# Side-chain replacements in a minibinder against a Pseudomonas DUF4376 protein

The target is a DUF4376 domain-containing protein from Pseudomonas.

Target sequence: MMDVALALEDLVPAACRGGSLTDNTREQYEALRWEDDRPKPTWEQLESAWAERQPEIAREDFKEERRKAVAAITVELDGQVFDGNEVSQSRMARAILALVDGEEAPWVLHDNTVITVTRDKLLAVLRLAGKRQTELWIPPANVS

Starting binder sequence: SGAYDTPEMQDLIETYREMARRFPELADEEDLAALEAAEDEDEYTRAATIIQAILNFFRRMNDS

Predicted structure:
Amino acid sequence: MMDVALALEDLVPAACRGGSLTDNTREQYEALRWEDDRPKPTWEQLESAWAERQPEIAREDFKEERRKAVAAITVELDGQVFDGNEVSQSRMARAILALVDGEEAPWVLHDNTVITVTRDKLLAVLRLAGKRQTELWIPPANVS
Amino acid sequence: SGAYDTPEMQDLIETYREMARRFPELADEEDLAALEAAEDEDEYTRAATIIQAILNFFRRMNDS
């Protein structure tokens, strides 16, 4: 449904006008008193402005859903479920670089269970988290 | 520290190469330059540079 007030703001910012634009109808818009020196846009011009905005709205909606999905990434390895969001990936990287060969460290799983992990196990988990994030980056077909 | 040449590390590097090949717009020249400069460093510094480049790639992916 077109947001008439927003479409009008796109075309004639801060328009001087009287009346209401609360129901997003052509009838209400055409009844609007026009007090601006700029031409009153036609209904068709509002529809075009609204249509031109739709791809950016869809892109921003996709980016927001992607942010939520990335924040919720989990990956499974050896029957254990790890958090794999960007914060967890950074923690993995720090642990990987701090551990010497053969050393183990405690690690908190998604369900708050504590296990022990090696550097090589964290490398494998980081790889899986990165692959999942790549899948989420690709927009679904028909996103406008 | 001498064990960064493991199958797990190689798998991670190969995954990064495949992603960078598929999405070259996400590859960053500063990361590539850092990787080249790290070739003359010890194994730990090289691994840290590789891992940081990978994390930067994923962060850039999420930001775009």

All structures and effects on binding described here are computed predictions, not experimental measurements.

## Design 1: Thr15→Val

Replacing Thr15 with valine in the binder's first helix decreases predicted affinity relative to the starting design. Threonine hydrogen-bonds to target Arg127 and rests against Lys131, whereas the variant cannot be placed reliably. Valine has a similar shape but no hydroxyl, so the hydrogen bond probably matters. The starting design remains the running best.

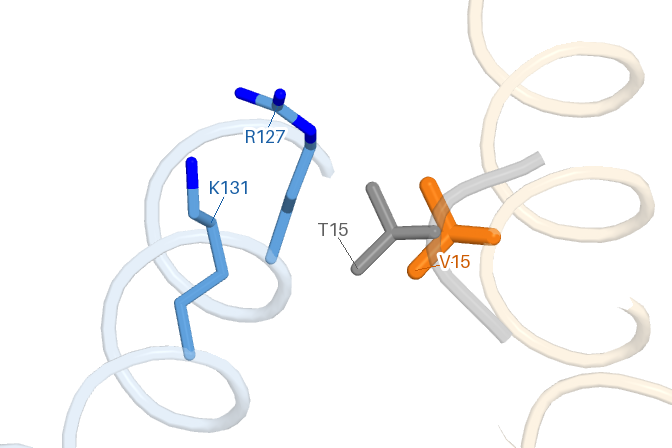
Thr15→Val overlaid on the earlier pose near Arg127 and Lys131, with the old side chain gray, the new one orange and target residues blue. These views use one predicted model apiece and draw its polar contacts as dashes; the discussion ignores those that don't recur across predictions.

## Design 2: Ala3→Val

Ala3→Val, in the binder's N-terminal loop, is predicted to impair binding. Alanine touches target Asp101, and its backbone hydrogen-bonds to Arg119. The variant's position is uncertain, but branching so near the backbone may disturb this arrangement. Alanine stays.

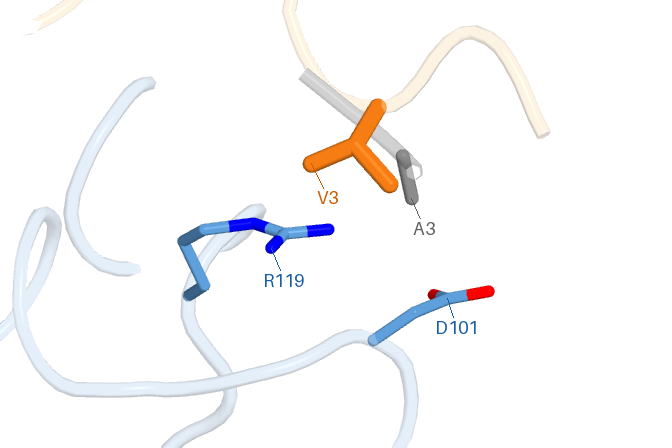
Ala3→Val near target Asp101 and Arg119.

## Design 3: Asn62→Arg

With Asn62→Arg in the binder's third helix, predicted affinity falls. Asparagine lies against target Val70 and Glu86, hydrogen-bonds to Glu86 and binds Arg66 through its backbone. Arginine could in principle pair with the glutamate, but no dependable model emerges. Its length and a positive charge near Arg66 are possible liabilities, and it is not kept.

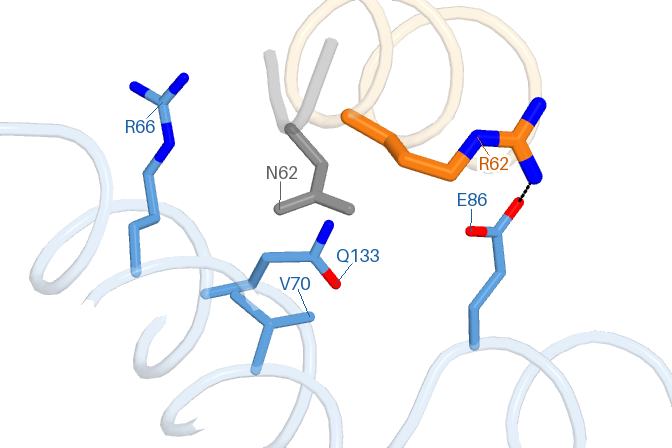
Asn62→Arg near target Arg66, Val70, Glu86 and Gln133.

## Design 4: Glu25→Tyr and Phe58→Asn

Together, Glu25→Tyr and Phe58→Asn lower predicted affinity. Binder loop residue Glu25 only grazes target Trp137, while Phe58, in the third helix, covers target Gly130 and makes a backbone hydrogen bond to Gln133. The new contacts are unresolved. Losing the ring is a plausible cause, but the two effects cannot be separated, and both replacements are dropped.

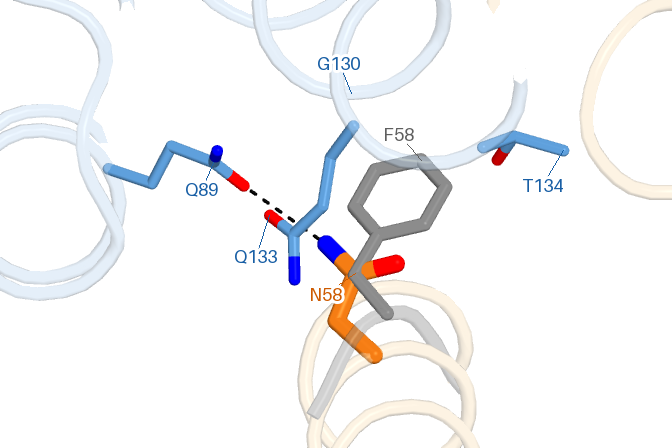
Phe58→Asn near target Gln89, Gly130, Gln133 and Thr134.

## Design 5: Ala48→Leu

Predicted affinity decreases when the binder carries Ala48→Leu in its third helix. The alanine methyl group meets target Leu97, and the variant has no well-defined placement. Leucine suits a nonpolar partner chemically, so lack of room is the likelier problem. The running best is unchanged.

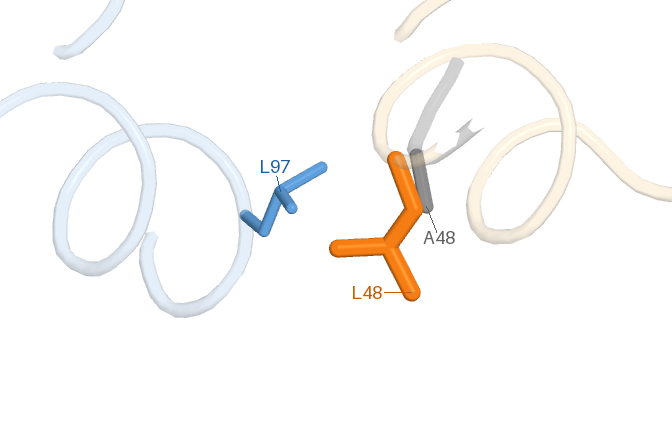
Ala48→Leu overlaid on the earlier pose beside target Leu97.

## Design 6: Arg22→Ile and Phe23→Tyr

The pair Arg22→Ile and Phe23→Tyr is predicted to impair binding. Binder Arg22, ending the first helix, scarcely reaches target Ile138, while Phe23 in the following loop nestles against Thr134, Trp137 and Ile138. An added hydroxyl may suit this largely nonpolar patch poorly, but the complex is uncertain and neither replacement is tested alone. Neither is retained.

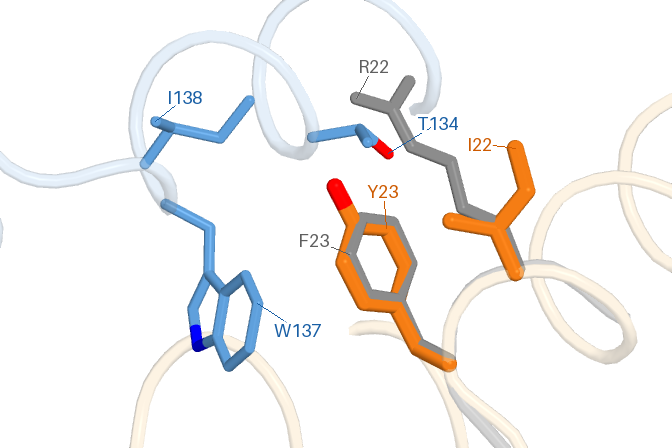
Phe23→Tyr and Arg22→Ile near target Thr134, Trp137 and Ile138.

## Design 7: Ile51→Ser

Ile51→Ser, in the binder's third helix, makes predicted affinity fall. Isoleucine sits against target Ala93, Ile96 and Leu97, an entirely hydrophobic surface. The variant cannot be positioned with confidence, and a small, polar serine would presumably leave that surface poorly covered. Serine is set aside.

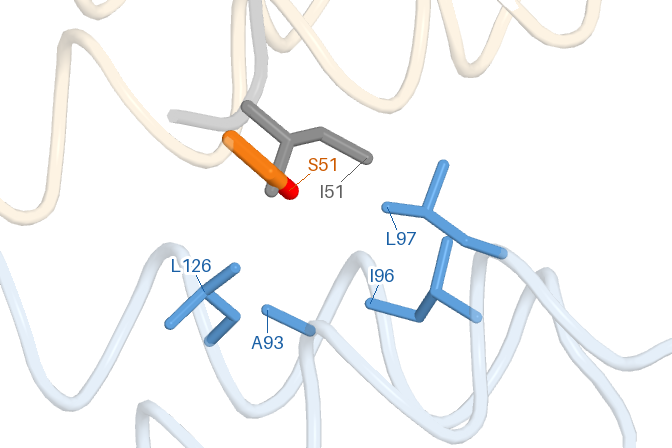
Ile51→Ser overlaid on the earlier pose near target Ala93, Ile96, Leu97 and Leu126.

## Design 8: Phe58→Met

For Phe58→Met, predicted affinity decreases, and the replacement is not kept. Because target Gly130 has no side chain, it offers a shallow surface for the binder's flat ring. Methionine's contacts cannot be established, but hydrophobicity alone appears insufficient. A preference for the ring would also fit the earlier asparagine variant.

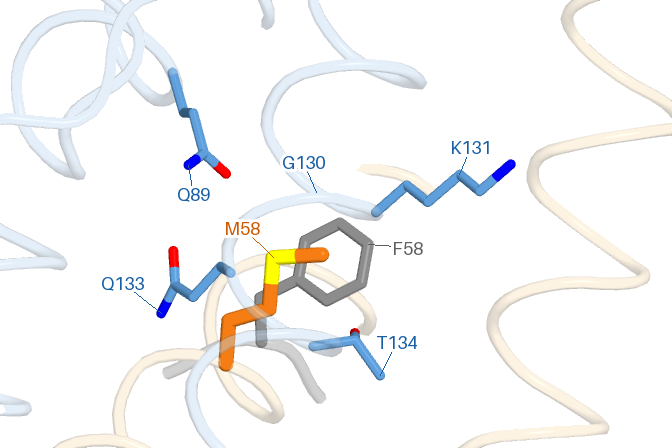
Phe58→Met near target Gln89, Gly130, Lys131, Gln133 and Thr134.

## Design 9: Thr6→Gln

Introducing Thr6→Gln into the binder's N-terminal loop is predicted to impair binding. Threonine touches target Asp120, and the glutamine variant yields no trustworthy arrangement. That contact does little to explain the loss, although threonine may help shape the entry into the first helix. Thr6 remains.

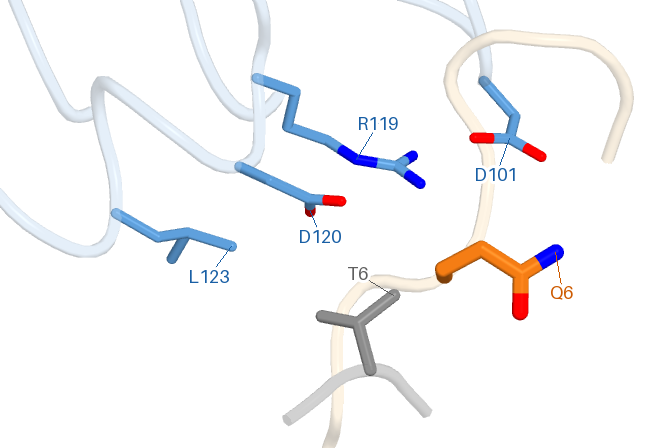
Thr6→Gln overlaid on the earlier pose near target Asp101, Arg119, Asp120 and Leu123.

## Design 10: Leu55→Tyr and Asn62→Met

Combining Leu55→Tyr and Asn62→Met in the binder's third helix lowers predicted affinity. Leu55 originally fits against target Gln89 and Ala93, and the Asn62 side chain hydrogen-bonds to Glu86. Tyrosine adds bulk and methionine cannot make the same bond, so either could be responsible for the loss and the uncertain placement. The starting design is still the running best.

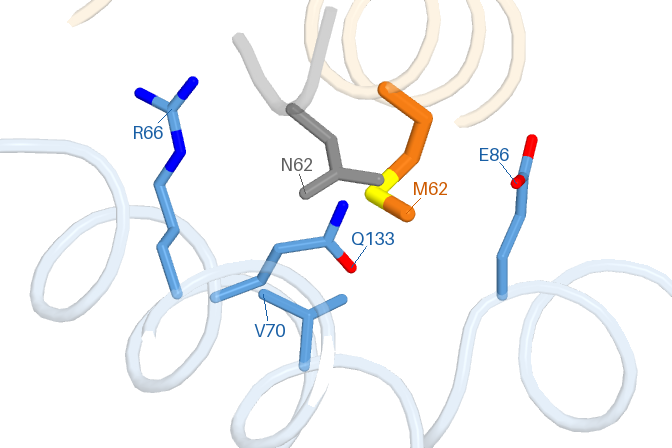
Asn62→Met near target Arg66, Val70, Glu86 and Gln133.

## Design 11: Ile51→Leu

With Ile51→Leu, predicted affinity increases. Leucine keeps the contacts with target Ile96 and Leu97 but gives up Ala93, while binder Leu55 gains a contact with target Ser90. Unlike serine, leucine preserves hydrophobic bulk, and shifting the branch away from the backbone may improve the fit or favor the helix. This design becomes the running best.

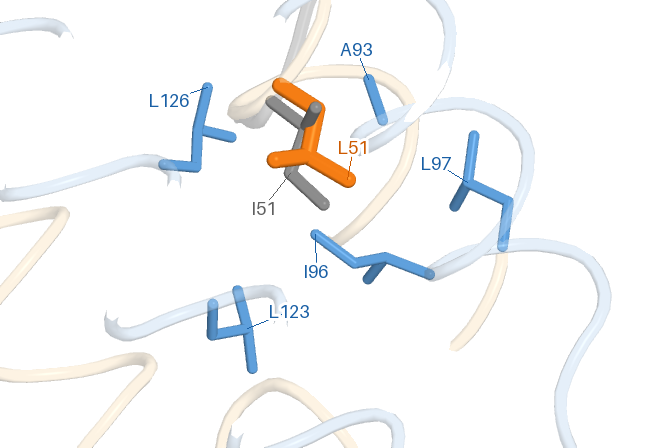
Ile51→Leu near target Ala93, Ile96, Leu97, Leu123 and Leu126.

## Design 12: Ala3→Leu

Ala3→Leu leaves predicted affinity essentially unchanged. In the running best, binder Ala3 only brushes target Arg119, whereas leucine lies against both Arg119 and Ile96. Binder Thr6 meanwhile loses contact with target Asp120, perhaps offsetting the gain. Leucine branches farther out than valine, which may be why it is tolerated. The running best keeps alanine.

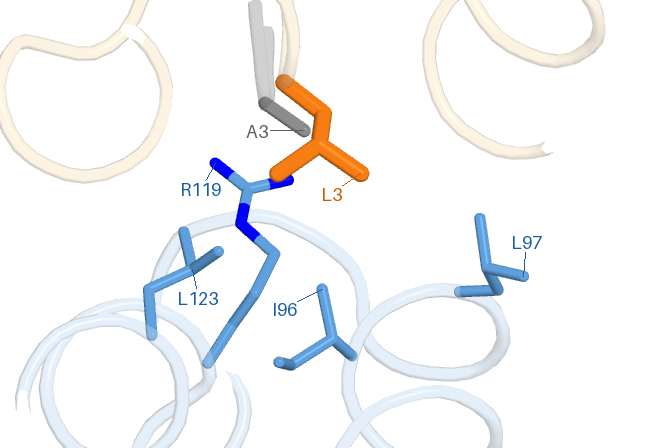
Ala3→Leu near target Ile96, Leu97, Arg119 and Leu123.

## Design 13: Ala3→Leu and Glu8→Ala

When Ala3→Leu is paired with Glu8→Ala, predicted affinity rises. Binder Leu3 again reaches target Ile96 and Arg119. In the first helix, Ala8 retains the glutamate's contacts with target Asp120 and Leu123 without placing a negative charge beside the aspartate. The gain comes despite binder Thr6, Leu55 and Phe58 losing packing against target Asp120, Ser90 and Gln133, respectively.

Since Leu3 alone is neutral, the comparison points to Glu8→Ala, plausibly through reduced repulsion and bulk, although its benefit could depend on Leu3. Both replacements enter the running best.

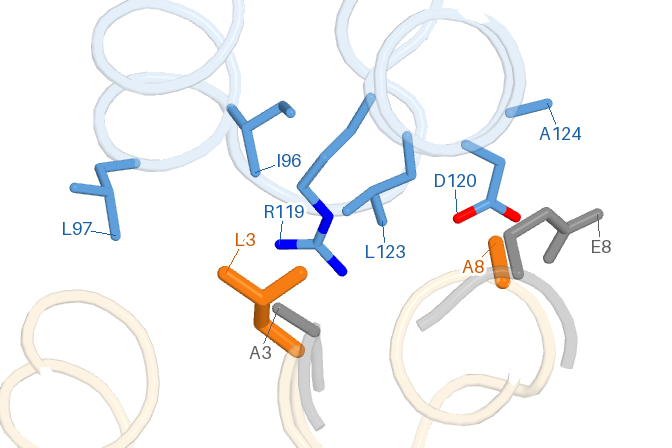
Glu8→Ala and Ala3→Leu near target Ile96, Leu97, Arg119, Asp120, Leu123 and Ala124.

## Design 14: Ser64→Asp

At the binder's C-terminus, Ser64→Asp is predicted to impair binding. Serine hydrogen-bonds to target Trp137 and makes backbone hydrogen bonds with Lys63 and Arg66. Aspartate keeps the Lys63 bond and trades the Arg66 bond for a salt bridge, but merely rests against Trp137. Binder Phe23 also gains contact with target Thr134. An exposed salt bridge apparently does not repay the lost hydrogen bonds, and serine is retained.

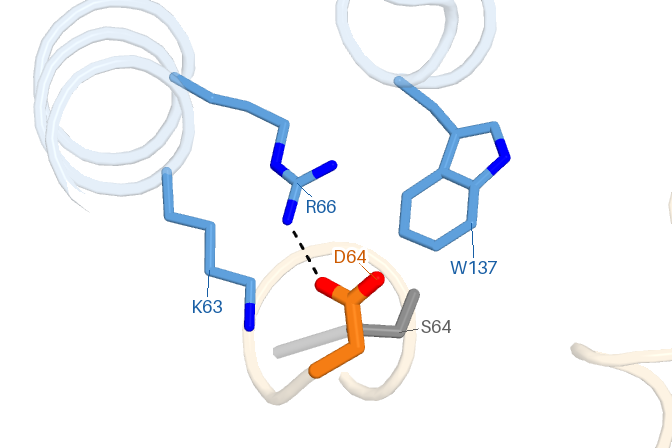
Ser64→Asp near target Lys63, Arg66 and Trp137.

## Design 15: Met19→Tyr

Predicted affinity increases with Met19→Tyr in the binder's first helix. Methionine contacts target Thr134, and tyrosine extends this coverage to Lys131. A broad ring can lie along the hydrocarbon part of a lysine, which may outweigh the loss of the backbone bond between binder Ser64 and target Lys63. Tyr19 joins the running best.

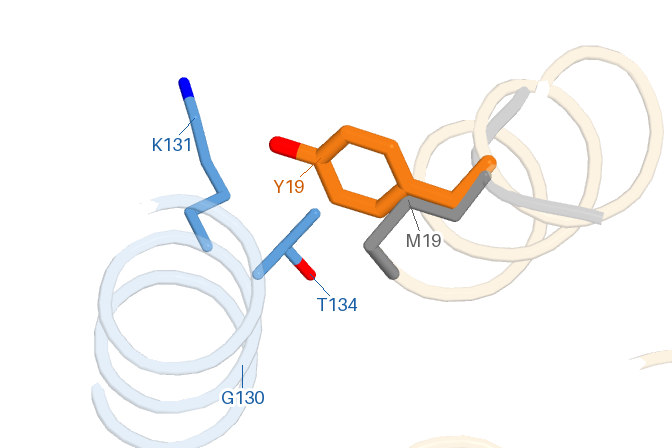
Met19→Tyr near target Gly130, Lys131 and Thr134.

## Design 16: Leu26→Met

Leu26→Met, in the loop after the binder's first helix, has no appreciable effect on predicted affinity. Both side chains lean on target Trp137, suggesting that its ring accepts either nonpolar shape. Leucine stays in the running best.

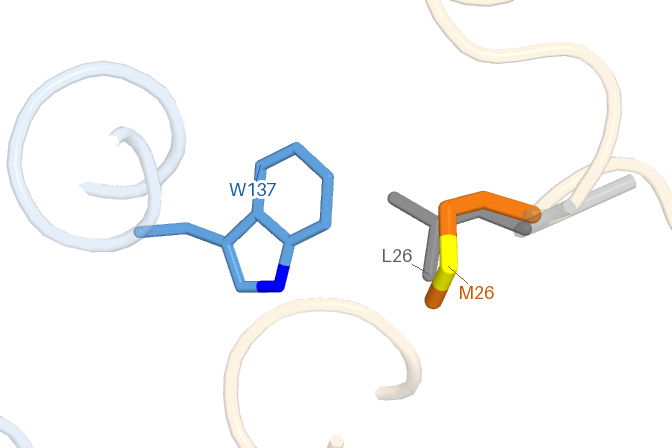
Leu26→Met beside target Trp137.

## Design 17: Ala8→Met

With Ala8→Met, predicted affinity falls sharply. Methionine keeps the contacts with target Asp120 and Leu123 and adds Ala124, but binder Leu12 and Thr15 lose packing against target Leu126 and Arg127, respectively. The longer side chain may prop the first helix away from the target. Because methionine is uncharged, size seems to matter here as well as the charge that glutamate carries. Alanine is kept.

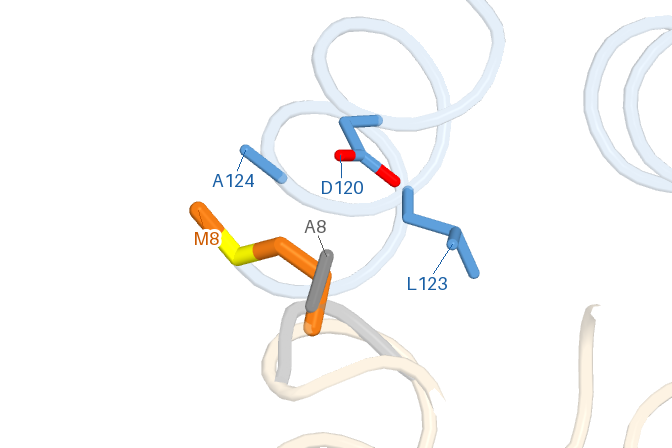
Ala8→Met near target Asp120, Leu123 and Ala124.

## Design 18: Asp11→Tyr

Asp11→Tyr, in the binder's first helix, is predicted to impair binding severely. Aspartate makes only glancing contact with target Arg127, and the variant cannot be docked convincingly. So slight a contact does not explain the large loss, though longer-range attraction to the arginine or crowding by the ring could contribute. Tyrosine is not carried forward.

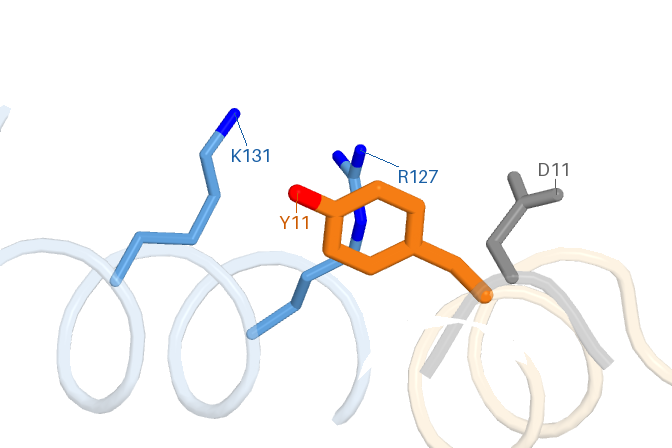
Asp11→Tyr overlaid on the earlier pose near target Arg127 and Lys131.

## Final design

The best design overall is design 15, which carries Ala3→Leu, Glu8→Ala, Met19→Tyr and Ile51→Leu. Its predicted affinity is far higher than that of the starting design, and its interface is modelled with confidence.

Final binder sequence: SGLYDTPAMQDLIETYREYARRFPELADEEDLAALEAAEDEDEYTRAATILQAILNFFRRMNDS

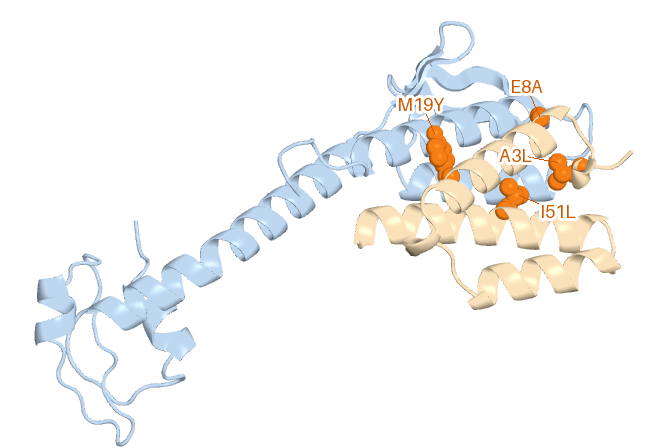
The final complex, with the target pale blue, the binder pale orange and side chains that differ from the start shown as orange spheres.

## What the target favors in a binder

The predictions favor close nonpolar packing supported by specific hydrogen bonds. Along the binder's first helix, a small, uncharged residue at position 8 suits target Asp120 and Leu123, while Met9 covers Leu123 and Leu12 meets Leu126 and Arg127. Position 15 favors a hydroxyl for target Arg127, and position 19 a tyrosine across Lys131 and Thr134. In the binder's loops, Leu3 is accommodated at target Ile96 and Arg119, Phe23 covers Trp137 and Ile138, and either leucine or methionine serves at position 26.

In the third helix, binder Tyr44, a small Ala48 and a hydrophobic Leu51 surround target Leu97, and Leu55 meets Gln89 and Ala93. Position 58 favors an aromatic ring over target Gly130, with binder Met61 nearby against Thr134 and Trp137. Short, neutral polar side chains suit the binder's C-terminal end, where Asn62 hydrogen-bonds to target Glu86 and Ser64 to Trp137.

The predictions disfavor bulk at binder positions 8 and 48, an acid facing target Asp120, a small polar residue at position 51, and valine at positions 3 and 15. They also favor keeping Thr6 and Asp11 over the larger residues tried, and avoiding the charged replacements Arg62 and Asp64, even though an opposite charge lies within reach of each.